# Varying an antibody Fv against ketosteroid isomerase

Our target was ketosteroid isomerase from Bacteroidota: MKSNIETIKELYQDFSKGDTNAIKEKFAPDIEWIQMKGFPNGGHHIGFDAILKNVFQNFGDNWTSWAATIDEYVDAGESVFAIGRYKGTYAKTGKSMTSDFAHRYVLKNGKITKFTQYTDTKLVAEVME

We started from this Fv, numbered sequentially along each chain: VH: QVQLVQSGAEVKKPGSSVKVSCKASGGTLRLTIISWVRQAPGQGLEYLGWILTRSETPKYNEKFKGRVTITADKSTSTAYMELSSLRSEDTAVYYCARNRLGFFGFTAMDYWGQGTMVTVSS VL: DVVMTQSPLSLPVTLGQPASISCRSSQSLDDDDDSNYLYWFQQRPGQSPRRLIYKTSLIDSGVPDRFSGSGSGTDFTLKISRVEAEDVGVYYCMQSVGGSSTFGQGTKLEIK

In silico complex, binder last:
Amino acid sequence: MKSNIETIKELYQDFSKGDTNAIKEKFAPDIEWIQMKGFPNGGHHIGFDAILKNVFQNFGDNWTSWAATIDEYVDAGESVFAIGRYKGTYAKTGKSMTSDFAHRYVLKNGKITKFTQYTDTKLVAEVME
Amino acid sequence: QVQLVQSGAEVKKPGSSVKVSCKASGGTLRLTIISWVRQAPGQGLEYLGWILTRSETPKYNEKFKGRVTITADKSTSTAYMELSSLRSEDTAVYYCARNRLGFFGFTAMDYWGQGTMVTVSS
Amino acid sequence: DVVMTQSPLSLPVTLGQPASISCRSSQSLDDDDDSNYLYWFQQRPGQSPRRLIYKTSLIDSGVPDRFSGSGSGTDFTLKISRVEAEDVGVYYCMQSVGGSSTFGQGTKLEIK
Repeated sequence: MKSNIETIKELYQDFSKGDTNAIKEKFAPDIEWIQMKGFPNGGHHIGFDAILKNVFQNFGDNWTSWAATIDEYVDAGESVFAIGRYKGTYAKTGKSMTSDFAHRYVLKNGKITKFTQYTDTKLVAEVME
Repeated sequence: QVQLVQSGAEVKKPGSSVKVSCKASGGTLRLTIISWVRQAPGQGLEYLGWILTRSETPKYNEKFKGRVTITADKSTSTAYMELSSLRSEDTAVYYCARNRLGFFGFTAMDYWGQGTMVTVSS
Repeated sequence: DVVMTQSPLSLPVTLGQPASISCRSSQSLDDDDDSNYLYWFQQRPGQSPRRLIYKTSLIDSGVPDRFSGSGSGTDFTLKISRVEAEDVGVYYCMQSVGGSSTFGQGTKLEIK
């Protein structure tokens, strides 16, 4: 049986490949995806289709580069934290930033039911001005 | 299945302009970045530039800056590449290709259009 | 600008034998996180290019497992373990970061 931390490590591999079927299979149908208030498209997004449209698509709309690099995974039982850094260059301004993040995943029965992003939204917002 | 369909072949005179279109089946252009690449007969691939289709923000290879204009129309899911002041050495097949920028990273040119032959002759 | 240099430019290979193509960049392609933005493309005669490999070594869906990629820094290699007739064509390496893309000159693979 696959551990929660192994599931999240695989999720980041799926993101890297763009394997939307593998990503969707890891999500609970009513997954709650919370982008931090003040981040682009900040707020709550429910279910895979909403997340795909409102979260994942935003980066190709406005950024010439964007990456999320994971430095560390923390096994917290039913939660897994992924600690890392965003790097990005905003298209309109040409400005670049790095912002540290924590991603919290809550899992039940091997499926992700909730994602919460924590990051320095000021660093992200400053390159958009 | 996503497809990139380009406009048909063109024959142009020196000094004129050409505008090549690239349309995504199923409207996926609004979700992607489109790159433009050309290939002169018997030669290698040469990058021209790209466009972020939803913000309509282009970026150009410096070699072609001033002669190439890359645009997109979100309402028709179509990207365009226009090359001006054509010369005989601009004779080439022009390709569009899809890039993807996702939440966790970038990947380049995973899908290519069929190519558009542009012939510049007097 | 990053210059990508391929070697050899012409590669005649006996059917069933291995083939190896080298790609060298003028600048290191390493990043802080060990990612490499190095790609390999195949162009069969009369066709559009097709991506084979991304991030130096990750094989695209539908690409035969006889293809492999490796390398880091400035030196990269595409290998075909056993050349088949359908492998005839021109192979290109490419680097791509943030809207800046540069192709190698191409390597023409032929069956001798």

Nobody measured binding here; every structure and outcome came from a computer prediction.

## 1. Heavy-chain S55R/G102L/G105S

Let's begin with S55R/G102L/G105S, which came out ahead of the starting design in the prediction. In CDR-H2, Ser55 had hydrogen-bonded to the backbone of target Asp61, and arginine bonded to target Asn62 instead. In CDR-H3, Leu102 and Ser105 made only glancing contacts, like the glycines before them, but both now reached target Phe15. The whole pose also shifted, so we could credit no single mutation. This variant became the reference.

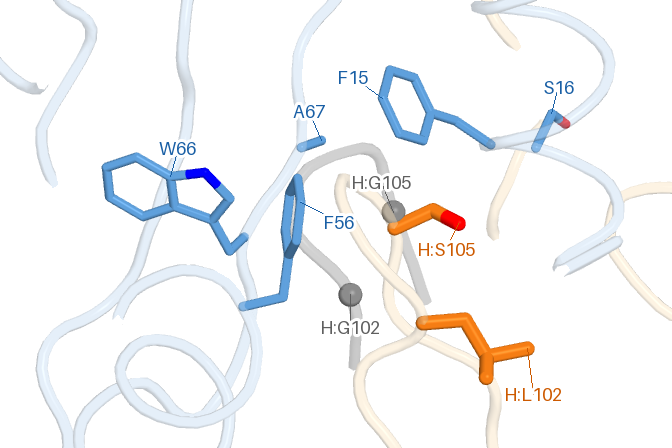
Heavy-chain G102L and G105S near target Phe15, Ser16, Phe56 and Trp66, with old side chains gray, new ones orange and target residues blue. Only one of the repeated predictions is pictured each time, with dashes for its possible hydrogen bonds; the description keeps to bonds found in a majority of the models.

## 2. Heavy-chain R30S/L101Y

R30S/L101Y scored far below the reference. Arg30, in CDR-H1, had offered a hydrogen bond to target Gln57 and a salt bridge to Asp61. Leu101, in CDR-H3, had rested against target Phe59, Gly60 and Trp66. The variant could not be placed reliably on the target, leaving us no new contacts to inspect and two suspects.

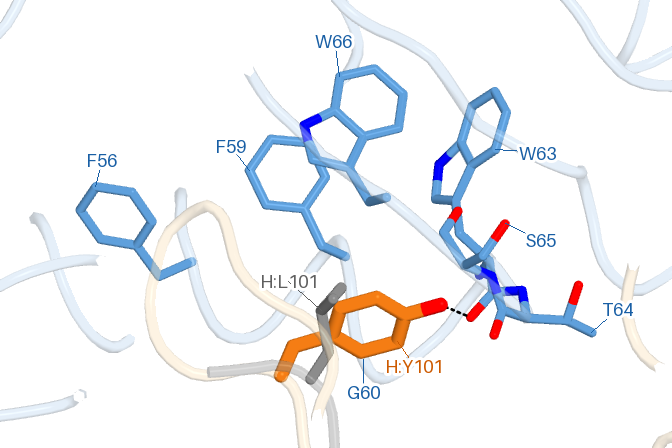
Heavy-chain L101Y with target Phe59, Gly60, Trp63 and Trp66.

## 3. Heavy-chain R30S

With R30S alone, predicted affinity was essentially unchanged, and the reference stayed. Serine merely grazed target Gln57 and Asp61, giving up both the hydrogen bond and the salt bridge. Such bonds can be worth little when water competes for them. That pointed to L101Y as the likely trouble in the previous variant.

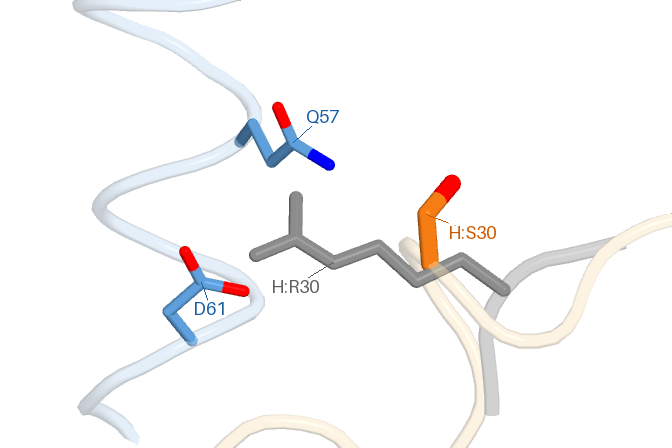
Heavy-chain R30S beside target Gln57 and Asp61.

## 4. Heavy-chain F104L/T107N

Back in CDR-H3, the predicted effect of F104L/T107N was positive. Phe104 had contacted target Phe15, Phe56, Ala68, Tyr86 and His103; the smaller leucine settled against Tyr12, Phe15 and Ala68. Heavy-chain Asn107 brushed target Lys17, where threonine had lacked a steady partner.

Notice the neighbors, too: heavy-chain Leu101 and Phe103 gained backbone hydrogen bonds to target Gly60 and Phe56, respectively. Perhaps the pair let the loop seat better. Both mutations were carried forward.

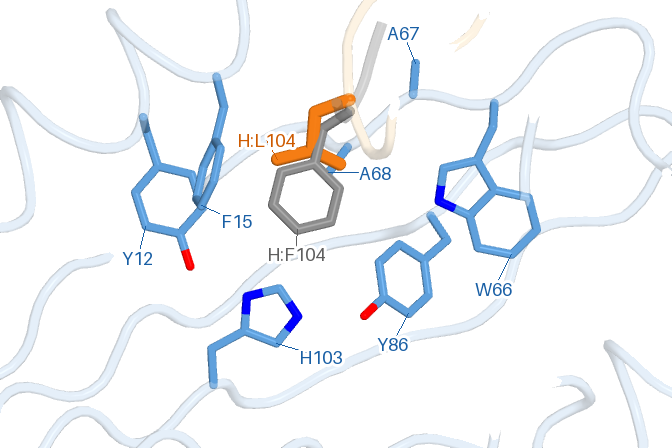
Heavy-chain F104L among target Tyr12, Phe15, Ala68, Tyr86 and His103.

## 5. Heavy-chain L101Y

On its own, L101Y came out far behind in the prediction. Leucine had nestled among target Phe59, Gly60, Trp63, Ser65 and Trp66, with a backbone hydrogen bond to Gly60. With tyrosine, again, no trustworthy complex emerged. A long, rigid ring with a polar tip probably suited this niche poorly, and the reference kept its leucine.

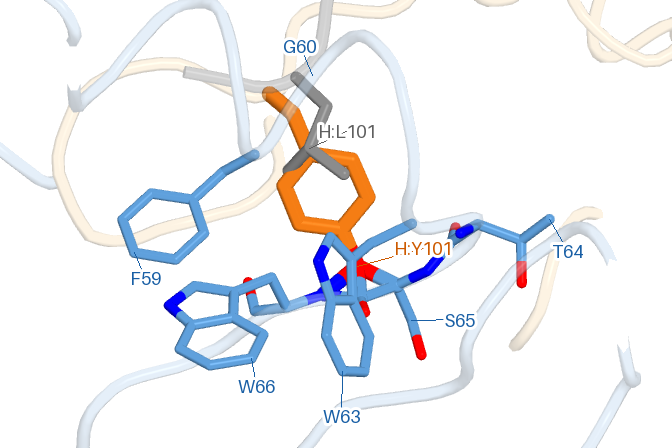
Heavy-chain L101Y among target Phe59, Gly60, Trp63, Ser65 and Trp66.

## 6. Heavy-chain F103Y/F106Y

F103Y/F106Y added two hydroxyl groups to CDR-H3, and predicted affinity was higher. Tyr103 kept phenylalanine's aromatic partners, target Phe15, Trp33, Phe56 and Phe59, while position 106 still only skimmed target Thr64. Heavy-chain Ser105 gained a hydrogen bond to the backbone of target Gly18, though some packing elsewhere was lost. The tyrosines' own contacts did not explain the gain. This became the new reference.

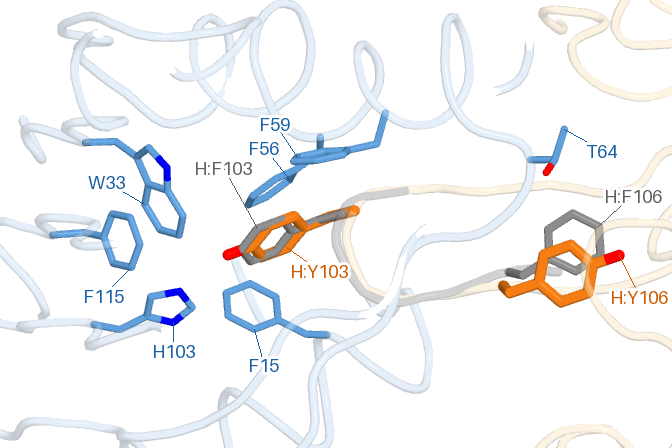
Heavy-chain F103Y and F106Y with target Phe15, Trp33, Phe56, Phe59 and Thr64.

## 7. Heavy-chain L101I

L101I exchanged leucine for its isomer and scored below the reference. Isoleucine held on to target Phe59, Gly60 and Ser65 and added Thr64, but lost both tryptophans, Trp63 and Trp66, along with the backbone bond to Gly60. Its branch lies closer to the main chain, so shape seemed to matter even at equal size. Leucine stayed.

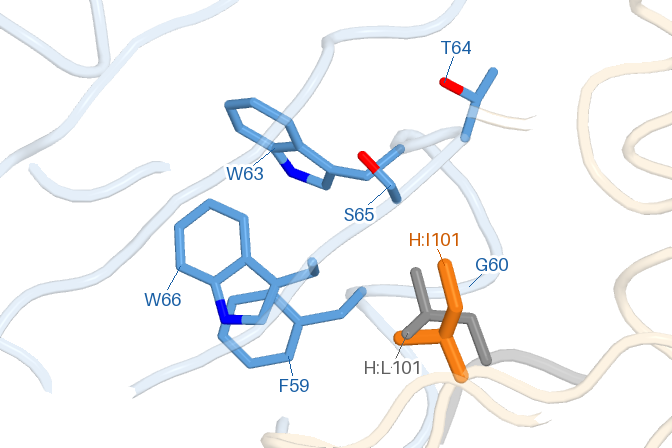
Heavy-chain L101I with target Phe59, Gly60 and Trp63 through Trp66.

## 8. Heavy-chain L102I/S105H

L102I/S105H came out about level in the prediction. Leu102 had leaned on target Phe56 and Gln57, and isoleucine retained only Phe56. Ser105 had hydrogen-bonded to the target backbone at Ser16 and Gly18; histidine kept the first bond and lay against Lys17 and Gly18. Gains and losses may have canceled, or both may have been small. Neither mutation was kept.

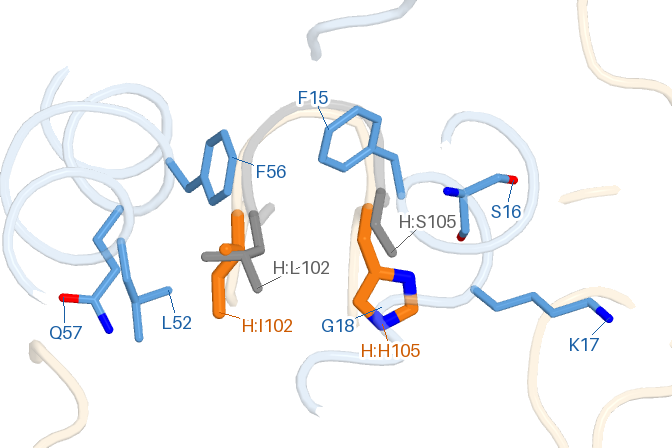
Heavy-chain L102I and S105H near target Ser16, Lys17, Gly18, Phe56 and Gln57.

## 9. Heavy-chain T57V

In CDR-H2, T57V had a large positive predicted effect. Threonine had scarcely reached target Ala91, whereas valine packed against both Ala91 and Lys92. Swapping a hydroxyl for a methyl plausibly suited the alanine and the lysine's hydrocarbon stem.

CDR-H1 responded as well: heavy-chain Leu29 regained packing against target Leu52 and Gln57, and heavy-chain Arg30 hydrogen-bonded to the backbone of target Lys53. Valine joined the reference.

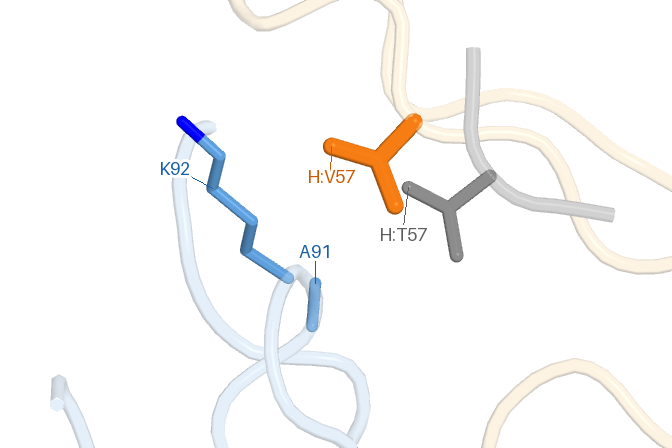
Heavy-chain T57V beside target Ala91 and Lys92.

## 10. Heavy-chain L101Y/L104M

For L101Y/L104M, predicted affinity was much lower, and the reference stood. This time we could see the tyrosine: it hydrogen-bonded to the backbone of target Trp66, but gave up leucine's Phe59 contact and Gly60 bond. Methionine at heavy-chain 104 traded target Tyr12 and Ala67 for Trp66. Given the fifth variant, tyrosine could have accounted for the drop, leaving methionine's share unknown.

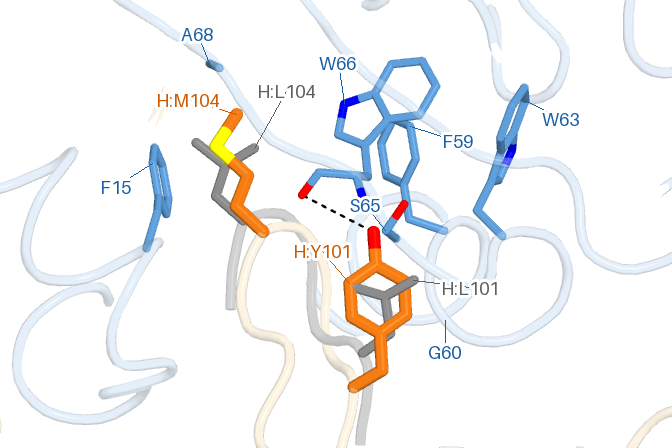
Heavy-chain L101Y and L104M with target Phe15, Phe59, Gly60, Trp66 and Ala68.

## 11. Heavy-chain R54L/L104E

R54L/L104E fell far behind in the prediction and was dropped. Arg54, in CDR-H2, had lain against target Asp61, and Leu104 against target Tyr12, Phe15, Ala67 and Ala68. The new complex was too uncertain to interpret. Burying a glutamate in that largely nonpolar patch was probably costly, but removing a positive charge beside Asp61 could also have contributed.

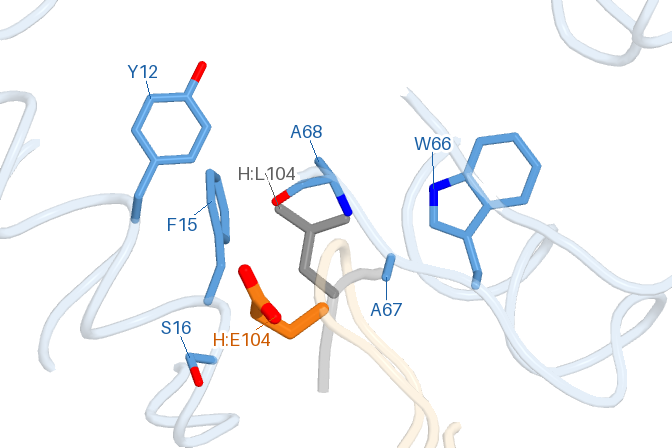
Heavy-chain L104E with target Tyr12, Phe15, Ala67 and Ala68.

## 12. Heavy-chain R54T

The predicted effect of R54T was negative, so arginine remained. Threonine still touched target Asp61 and even added a hydrogen bond to its backbone. However, the complementary charge was gone, as were the CDR-H1 contacts that had arrived with T57V. Either loss might have outweighed the new bond.

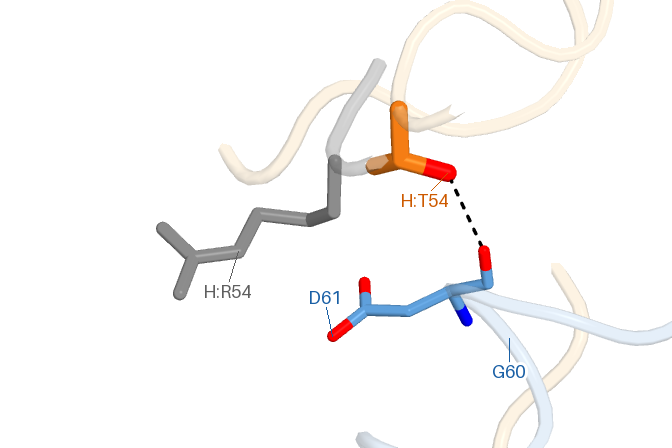
Heavy-chain R54T beside target Gly60 and Asp61.

## 13. Heavy-chain I33V/light-chain G98T

Heavy-chain I33V/light-chain G98T scored far below the reference. Ile33, in CDR-H1, had lightly touched target Gly60, and Gly98, in CDR-L3, target Thr64. Neither replacement made a lasting contact, and those same CDR-H1 contacts disappeared. The slight direct losses hardly explained so large a drop; the original residues may have supported the loops' shapes. Both were retained.

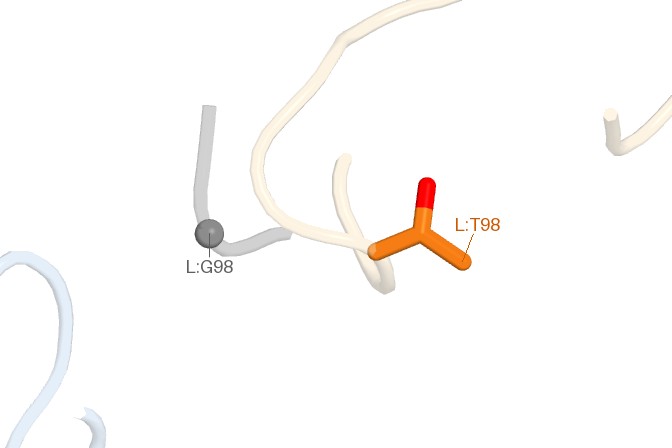
Light-chain G98T, with the old binder overlaid on the new pose and no target residue near enough to draw.

## 14. Heavy-chain R30S/R55K

R30S/R55K gave much lower predicted affinity and was set aside. By now Arg30 engaged target Lys53, Gln57 and Asp61, and serine held none of them. Lys55 rested against target Asp61 in place of arginine's hydrogen bond to Asn62, and heavy-chain Leu101 lost its backbone bond to target Gly60. It was tempting to blame R55K, since R30S had been neutral, but that earlier result came from a different reference.

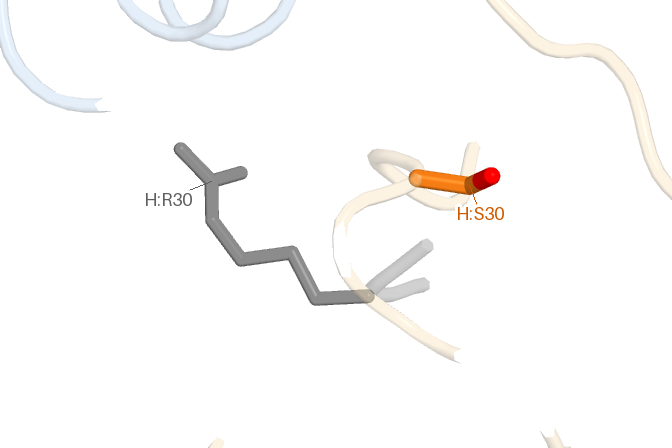
Heavy-chain R30S, with the old binder superimposed on the new pose and no target residue within drawing range.

## What this target wanted

So where did we end up? The best design was the ninth variant, far ahead of the start in the prediction, carrying heavy-chain S55R/T57V/G102L/F103Y/F104L/G105S/F106Y/T107N.

Its sequence was: VH: QVQLVQSGAEVKKPGSSVKVSCKASGGTLRLTIISWVRQAPGQGLEYLGWILTRREVPKYNEKFKGRVTITADKSTSTAYMELSSLRSEDTAVYYCARNRLLYLSYNAMDYWGQGTMVTVSS VL: DVVMTQSPLSLPVTLGQPASISCRSSQSLDDDDDSNYLYWFQQRPGQSPRRLIYKTSLIDSGVPDRFSGSGSGTDFTLKISRVEAEDVGVYYCMQSVGGSSTFGQGTKLEIK

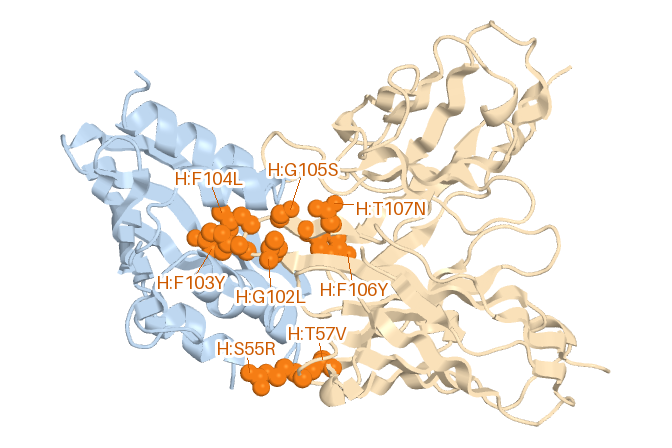
The whole final complex, with the target pale blue, the binder pale orange and side chains that differ from the start as orange spheres.

The predictions favored a hydrophobic CDR-H3 fitted to the target's aromatic residues. Heavy-chain Leu101 sat against target Phe59, Trp63 and Trp66, and outscored both replacements tried. Beside it, the favored loop had an aliphatic side chain at 102, an aromatic ring at 103, leucine at 104 and a hydrogen-bond donor at 105, though these were only tested in combinations.

In CDR-H2, the predictions favored nonpolar Val57 against target Ala91 and Lys92, the clearest single gain, plus Arg54 by target Asp61 and, less certainly, Arg55 by target Asn62. The light chain supplied polar contacts, including Asp31 with target Lys87, which no mutation tested.

They disfavored tyrosine or isoleucine at heavy-chain 101, threonine at 54 and probably a negative charge at 104. They also cautioned against changing heavy-chain Ile33 and light-chain Gly98 together, however little those two seemed to touch the target.